# Side-chain swaps in a nanobody against an iron chaperone

The target was an iron chaperone from *Terrimonas ferruginea*.

Target sequence: MAFTSIDAYIASCAAEHKEGLEQMRQIIRKAAPGAEEVISYAMPTFRLNDRNLIHFAANKNHIGLYPGPGVIEEFAAETTAYNGSKGSIHFPYDKALPKTLITRMVKAGIRRNEERAAKRAKK

Starting nanobody, numbered sequentially along the chain: QVQLVESGGGSVQAGGSLRLSCVASGDTSRIEAIGWFRQAPGKEREGVAALLIDFDITYYADSVKGRFTVSLDNAKNTVYLQMNSLKPEDTALYYCAADTEDAGDWDTVDSYDYWGQGTQVTVSA

Predicted starting complex, target first:
Amino acid sequence: MAFTSIDAYIASCAAEHKEGLEQMRQIIRKAAPGAEEVISYAMPTFRLNDRNLIHFAANKNHIGLYPGPGVIEEFAAETTAYNGSKGSIHFPYDKALPKTLITRMVKAGIRRNEERAAKRAKK
Amino acid sequence: QVQLVESGGGSVQAGGSLRLSCVASGDTSRIEAIGWFRQAPGKEREGVAALLIDFDITYYADSVKGRFTVSLDNAKNTVYLQMNSLKPEDTALYYCAADTEDAGDWDTVDSYDYWGQGTQVTVSA
């Protein structure tokens, strides 16, 4: 069943995970006030400038944040304590979210999103 | 105005490997995801794998998990599908597809607005 909103997505998650997911949503929302909330590729997603800005998801053992490989690389020195992949960083459900770090990563994503939008306009 | 060209198909014995390529051209900055689909004779086209371009997020059908890997070479505007441990059931015409409108479902044909012509993969017992 496809979700139509981030509210519906979070409502479907295990009760013990809902607070962390809502906190992640709020951190991103505050950092990206111009972005639209959608569900894209079955994930909570924020869109900006007609393109996806950042995704997050409820994974089995962690909240996944997906700001893209460029943002992950930019923050590599500051995220050594977290597991992840080339395009993701994983926040365990049982640990407080690092609000300032996430905010800075979202803002870096916004800069990259704006650069891509500018390149599309020049083509 | 996106064009997609698949290559790399062929015949291989069960247990073998193939790597498919999908080269994108035209207005590629609009591409948000590339999907791989396959269609065996008499069957519906089904999603095999997908990659979200800006996020390095991948999806796989249960039937190919652990055997197939999708990857991107941005410099060449090319998405690859590495197919290992091939089975006769993998025999199909393989298509790559691009989503430029954020339709939101990785394995749904209607989510993709540009398609290649397909490359045949045949796996013999």

All structures and outcomes were computed rather than measured, so every effect on binding is a prediction.

## L to I at position 52

Within the binder's CDR2, L to I at position 52 left predicted affinity about the same. Either isomer rested against target Y41, although binder W106 lost its packing there. The starting design was retained.

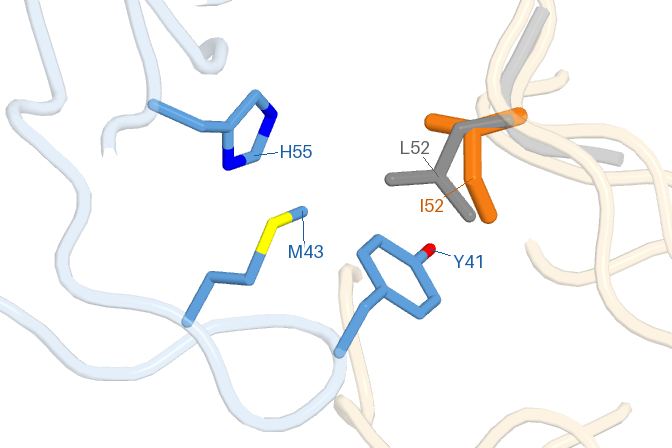
L to I at position 52, with the old side chain gray, the new one orange, and target Y41, M43 and H55 blue. The close-ups each come from a single predicted structure, whose polar contacts are dashed; the discussion ignores those that don't recur across predictions.

## Y to V at position 112

With Y to V at position 112, in CDR3, predicted affinity fell below that of the best design so far. The tyrosine had only grazed target Y41, and the variant could not be placed reliably, so contacts did not explain the loss. Tyrosine stayed.

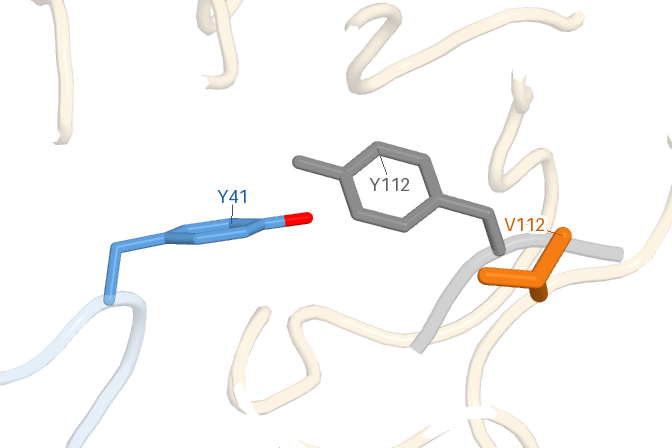
Y to V at position 112, with target Y41.

## G to K at position 104

G to K at position 104 greatly improved predicted binding. This CDR3 residue kept its backbone hydrogen bond to target Y41 and added one to A42, while binder A103 gained packing and a backbone bond with Y41. Replacing flexible glycine may have steadied the loop for main-chain pairing. The swap was carried forward.

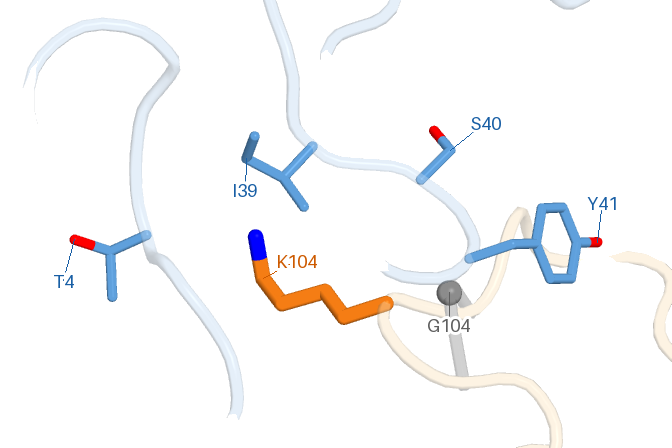
G to K at position 104, with target T4, I39, S40 and Y41.

## D to Q at position 54

This step modeled D to Q at position 54, which appeared to impair binding severely. The CDR2 aspartate had formed salt bridges with target R51 and R116, whereas neutral glutamine made only glancing contacts. Binder I31 also lost its hydrogen bond to R51. The two arginines probably favored a negative partner, and aspartate stayed.

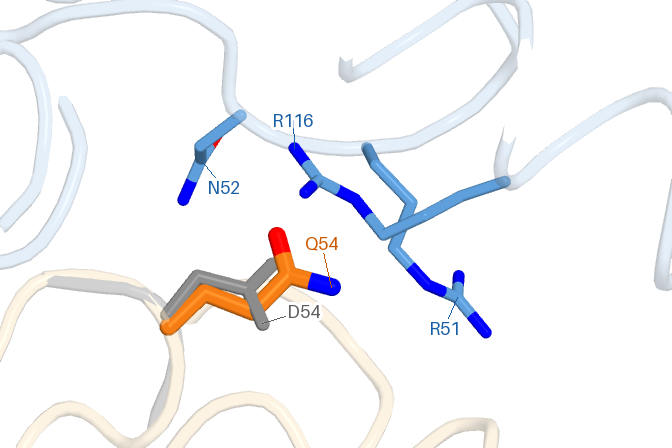
D to Q at position 54, with target R51, N52 and R116.

## I to V at position 53

Following I to V at position 53, the complex was predicted to be more stable. The CDR2 isoleucine had made no lasting target contact; valine brushed target R51, and binder D56 gained packing on target K86. The smaller side chain may have helped indirectly by letting the loop settle. It was kept.

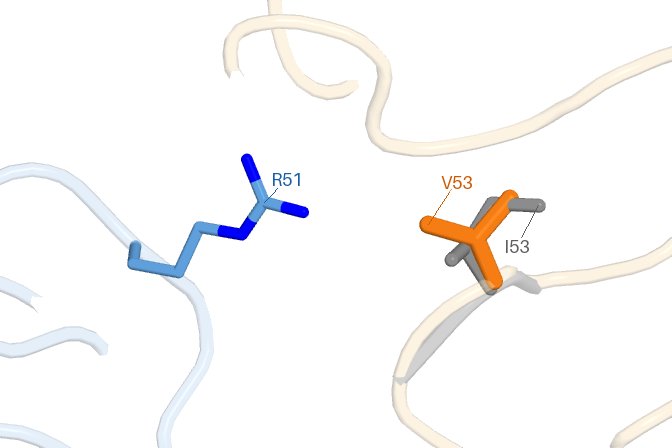
I to V at position 53, with target R51.

## D to W at position 102

Against the best design so far, D to W at position 102 gave far weaker predicted binding. The CDR3 aspartate had hydrogen-bonded to target S40 and N52 and formed a salt bridge with R47. Tryptophan instead lay against target N52, H55, Y66 and G68 in a shifted pose, and binder S29 and I31 lost their bonds to target R51. The bulky ring apparently did not suit this polar site, and it was dropped.

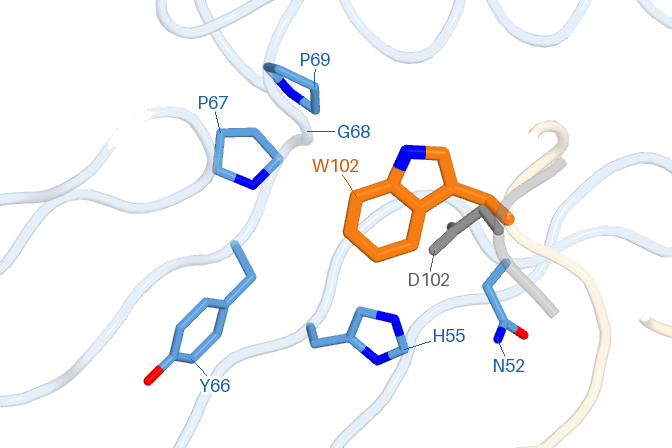
D to W at position 102, with the old binder laid onto the new pose beside target N52, H55, Y66 and G68.

## K to M at position 104

Within the binder, K to M at position 104 decreased predicted affinity. Methionine preserved both backbone bonds and added packing on target T4, while binder D56 lost contact with target K86. Backbone pairing therefore seemed only part of lysine's advantage, with its charge or solvation perhaps contributing. Lysine stayed.

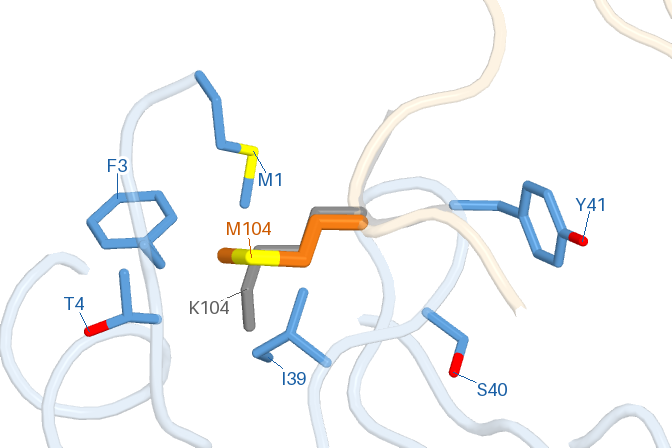
K to M at position 104, with target T4, I39, S40 and Y41.

## F to Y at position 55 and Y to T at position 59

With F to Y at position 55 and Y to T at position 59, both in CDR2, predicted affinity roughly matched the best design so far. The ring at 55 exchanged target N52, L53 and P67 for Y66 and P69, and threonine lacked tyrosine's hydrogen bond to target Y41. The binder shifted, its E32 trading a salt bridge with target R47 for bridges with R51 and R116. Gains may have offset losses, and neither swap was kept.

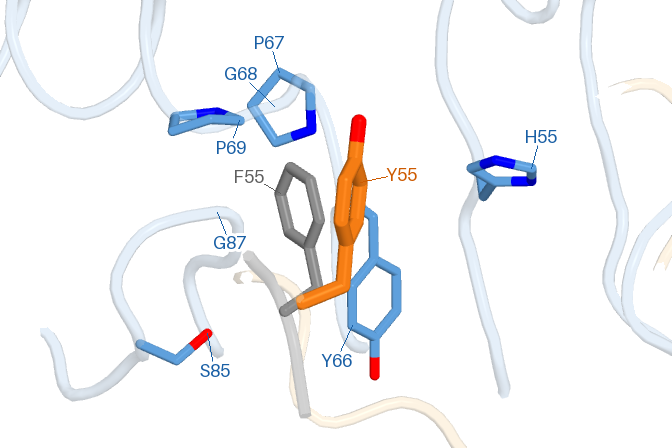
F to Y at position 55, with the old binder laid onto the new pose beside target H55, Y66, G68 and P69.

## F to H at position 55

F to H at position 55 sharply weakened predicted binding. Phenylalanine had lain against target N52, L53, H55, P67 and G68. Histidine retained most of these contacts and hydrogen-bonded to the L53 backbone, but burying a smaller, more polar ring may have cost more than that bond repaid. Phenylalanine stayed.

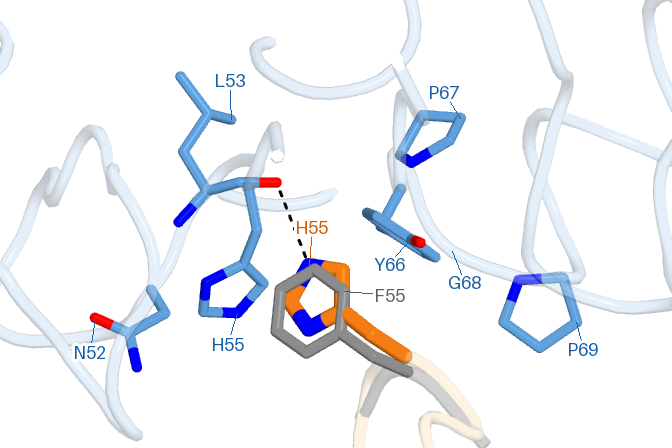
F to H at position 55, with target N52, L53, H55 and P67.

## I to V at position 31 and E to K at position 101

Modeled together, I to V at position 31 and E to K at position 101 appeared to enhance binding. Position 31, in CDR1, kept its backbone bond to target R51, and neither residue at 101, in CDR3, engaged the target consistently. The gains lay nearby: binder R30 bonded to target R51, while binder S29 and E32 packed against target R120 and Y41, respectively. This step could not separate the swaps, and both were carried forward.

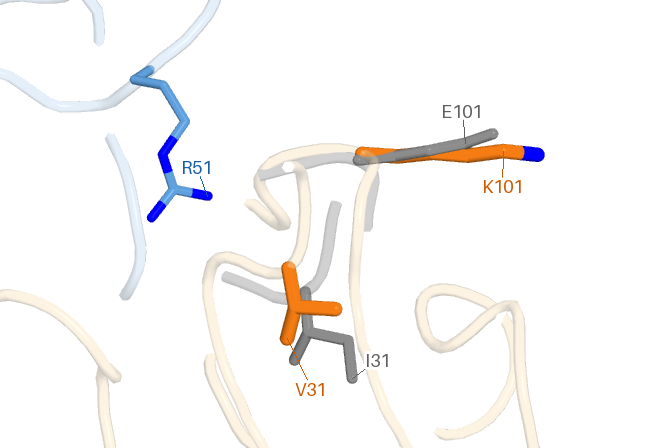
I to V at position 31 and E to K at position 101, with target R51.

## A to P at position 103

Following A to P at position 103, the modeled complex was less stable. Proline preserved alanine's packing and backbone bond with target Y41, but binder R30 and E32 lost contacts. The rigid ring in CDR3 may have disturbed the seating of CDR1. Alanine stayed.

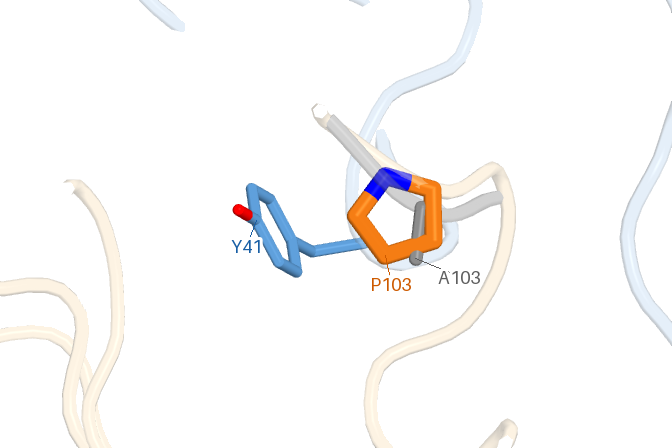
A to P at position 103, with target Y41.

## S to D at position 29

Compared with the best design so far, S to D at position 29 was about equivalent in predicted binding. This CDR1 residue traded packing on target R120 for a salt bridge with R116. Contacts lost by binder R30 and E32 perhaps canceled the benefit, and serine was retained.

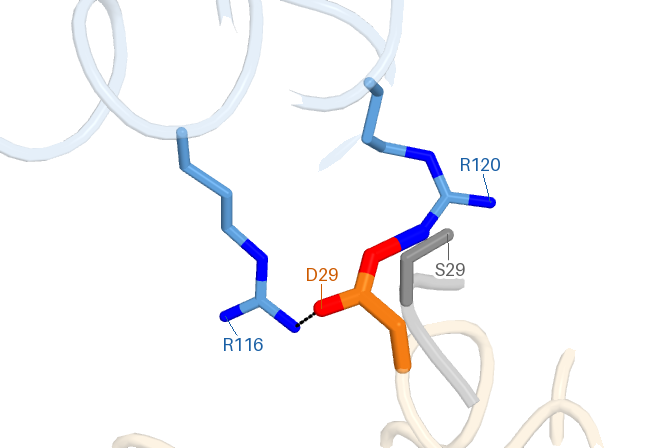
S to D at position 29, with target R116 and R120.

## Y to V at position 59

Within the binder, Y to V at position 59 greatly decreased predicted affinity. Tyrosine had packed against target Y41 and bonded to its backbone, and valine was probably too short to reach. Threonine had been tolerated here, but alongside another swap and in a different pose. Tyrosine stayed.

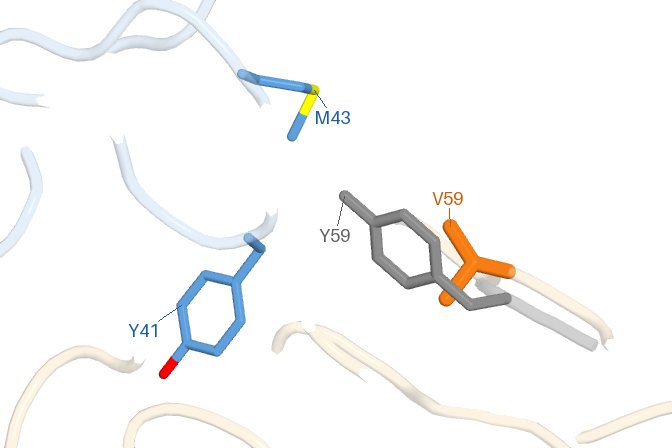
Y to V at position 59, with target Y41 and M43.

## A to V at position 33 and D to G at position 110

With A to V at position 33 and D to G at position 110, predicted affinity fell far below the best design so far. Position 33, in CDR1, still touched target Y41, and 110, in CDR3, remained without a steady partner, but binder R30 and E32 lost contacts. Crowding by valine or loosening by glycine could have been responsible. Both were discarded.

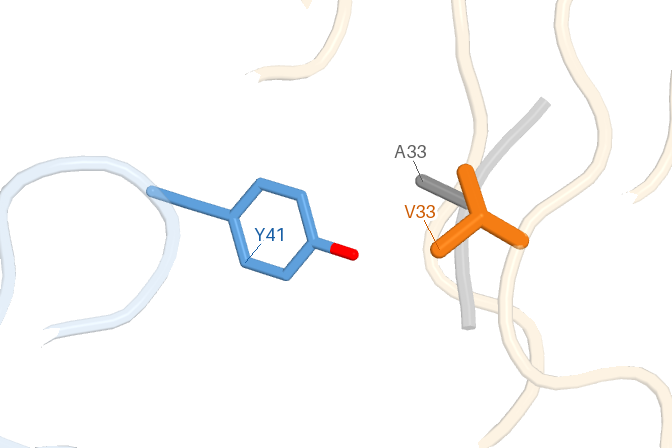
A to V at position 33, with target Y41.

## V to I at position 31

V to I at position 31 weakened predicted binding. The backbone bond to target R51 survived, but the contacts gained earlier by binder S29, R30 and E32 disappeared. Because binder K101 remained, this reversal isolated a contribution from valine, whose smaller size may have let CDR1 sit closer. Valine stayed.

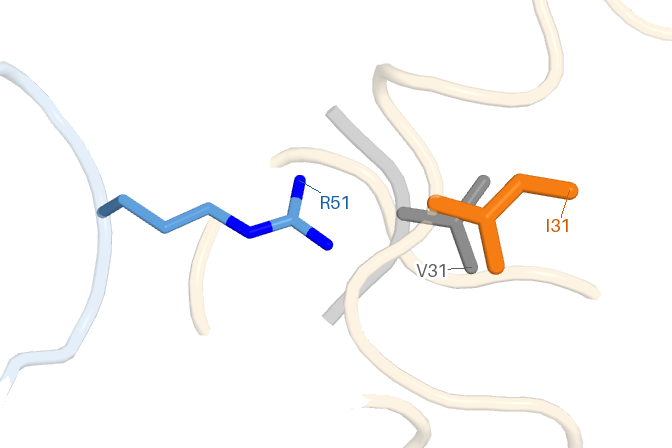
V to I at position 31, with target R51.

## S to W at position 29 and W to Q at position 106

This step modeled S to W at position 29 with W to Q at position 106, and the pair appeared to impair binding severely. Position 29 kept its contacts with target R51 and R120, and 106, in CDR3, still only skimmed the target. Binder R30 and E32 lost contacts, but neither swap could be singled out. Both were dropped.

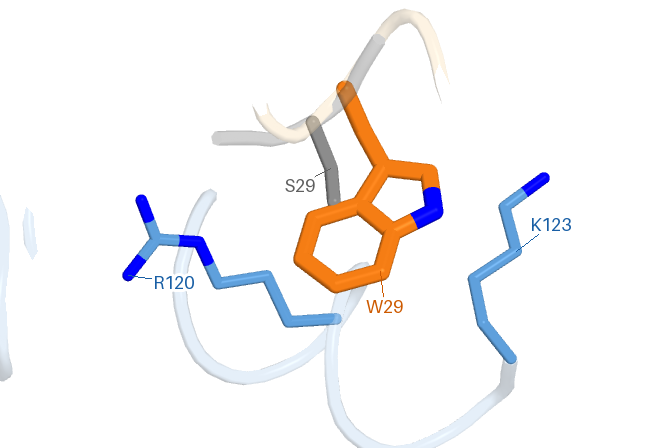
S to W at position 29, with target R120 and K123.

## D to I at position 102

Following D to I at position 102, the complex was predicted to be less stable. Isoleucine rested against target S40 and R47 without aspartate's hydrogen bonds or salt bridge. As with tryptophan, packing seemed a poor substitute for polar bonds, and aspartate stayed.

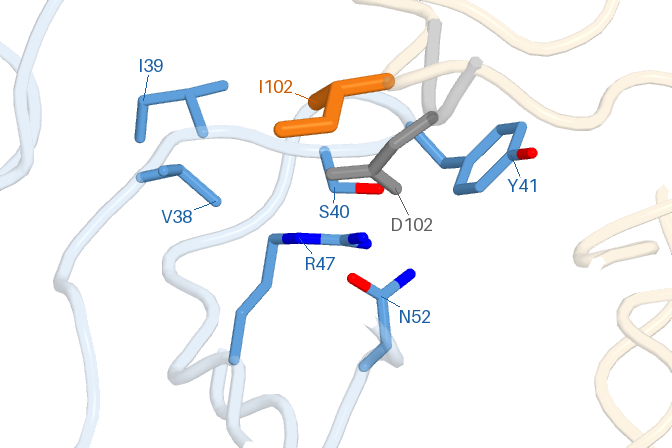
D to I at position 102, with target S40, R47 and N52.

## The resulting design

The best design overall, predicted to bind far better than the start, carried I to V at positions 31 and 53, E to K at position 101, and G to K at position 104.

Final sequence: QVQLVESGGGSVQAGGSLRLSCVASGDTSRVEAIGWFRQAPGKEREGVAALLVDFDITYYADSVKGRFTVSLDNAKNTVYLQMNSLKPEDTALYYCAADTKDAKDWDTVDSYDYWGQGTQVTVSA

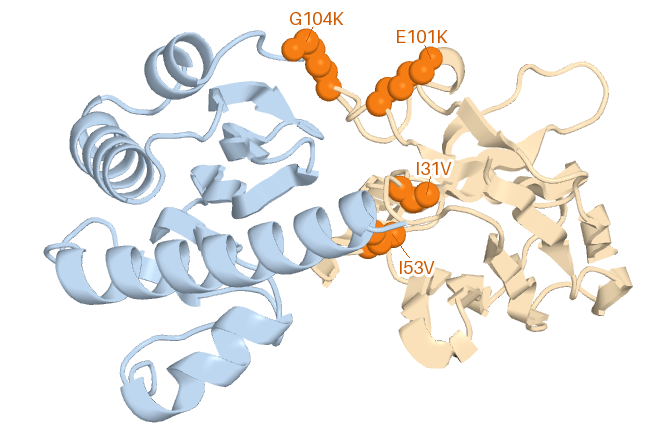
The final complex, with the target pale blue, the binder pale orange, and side chains that differ from the start as orange spheres.

The predictions favored a binder that surrounded target Y41, using A33, L52 and Y59 for packing, D99 for a hydrogen bond, and A103 and K104 for backbone pairing. They also favored acidic partners for the target's arginines: binder D54 for R51 and R116, D102 for R47, and E32 for R47 and R51. Phenylalanine at binder position 55 suited the patch around target H55 and P67, while compact valines at 31 and 53 seemed to help their neighbors engage.

The swaps to avoid, by these predictions, were those that removed the charge at binder positions 54, 102 or 104, or placed histidine at 55, valine at 59 or proline at 103. Many unfavorable swaps also cost CDR1 a backbone bond to target R51, even when the swapped residue kept its own contacts.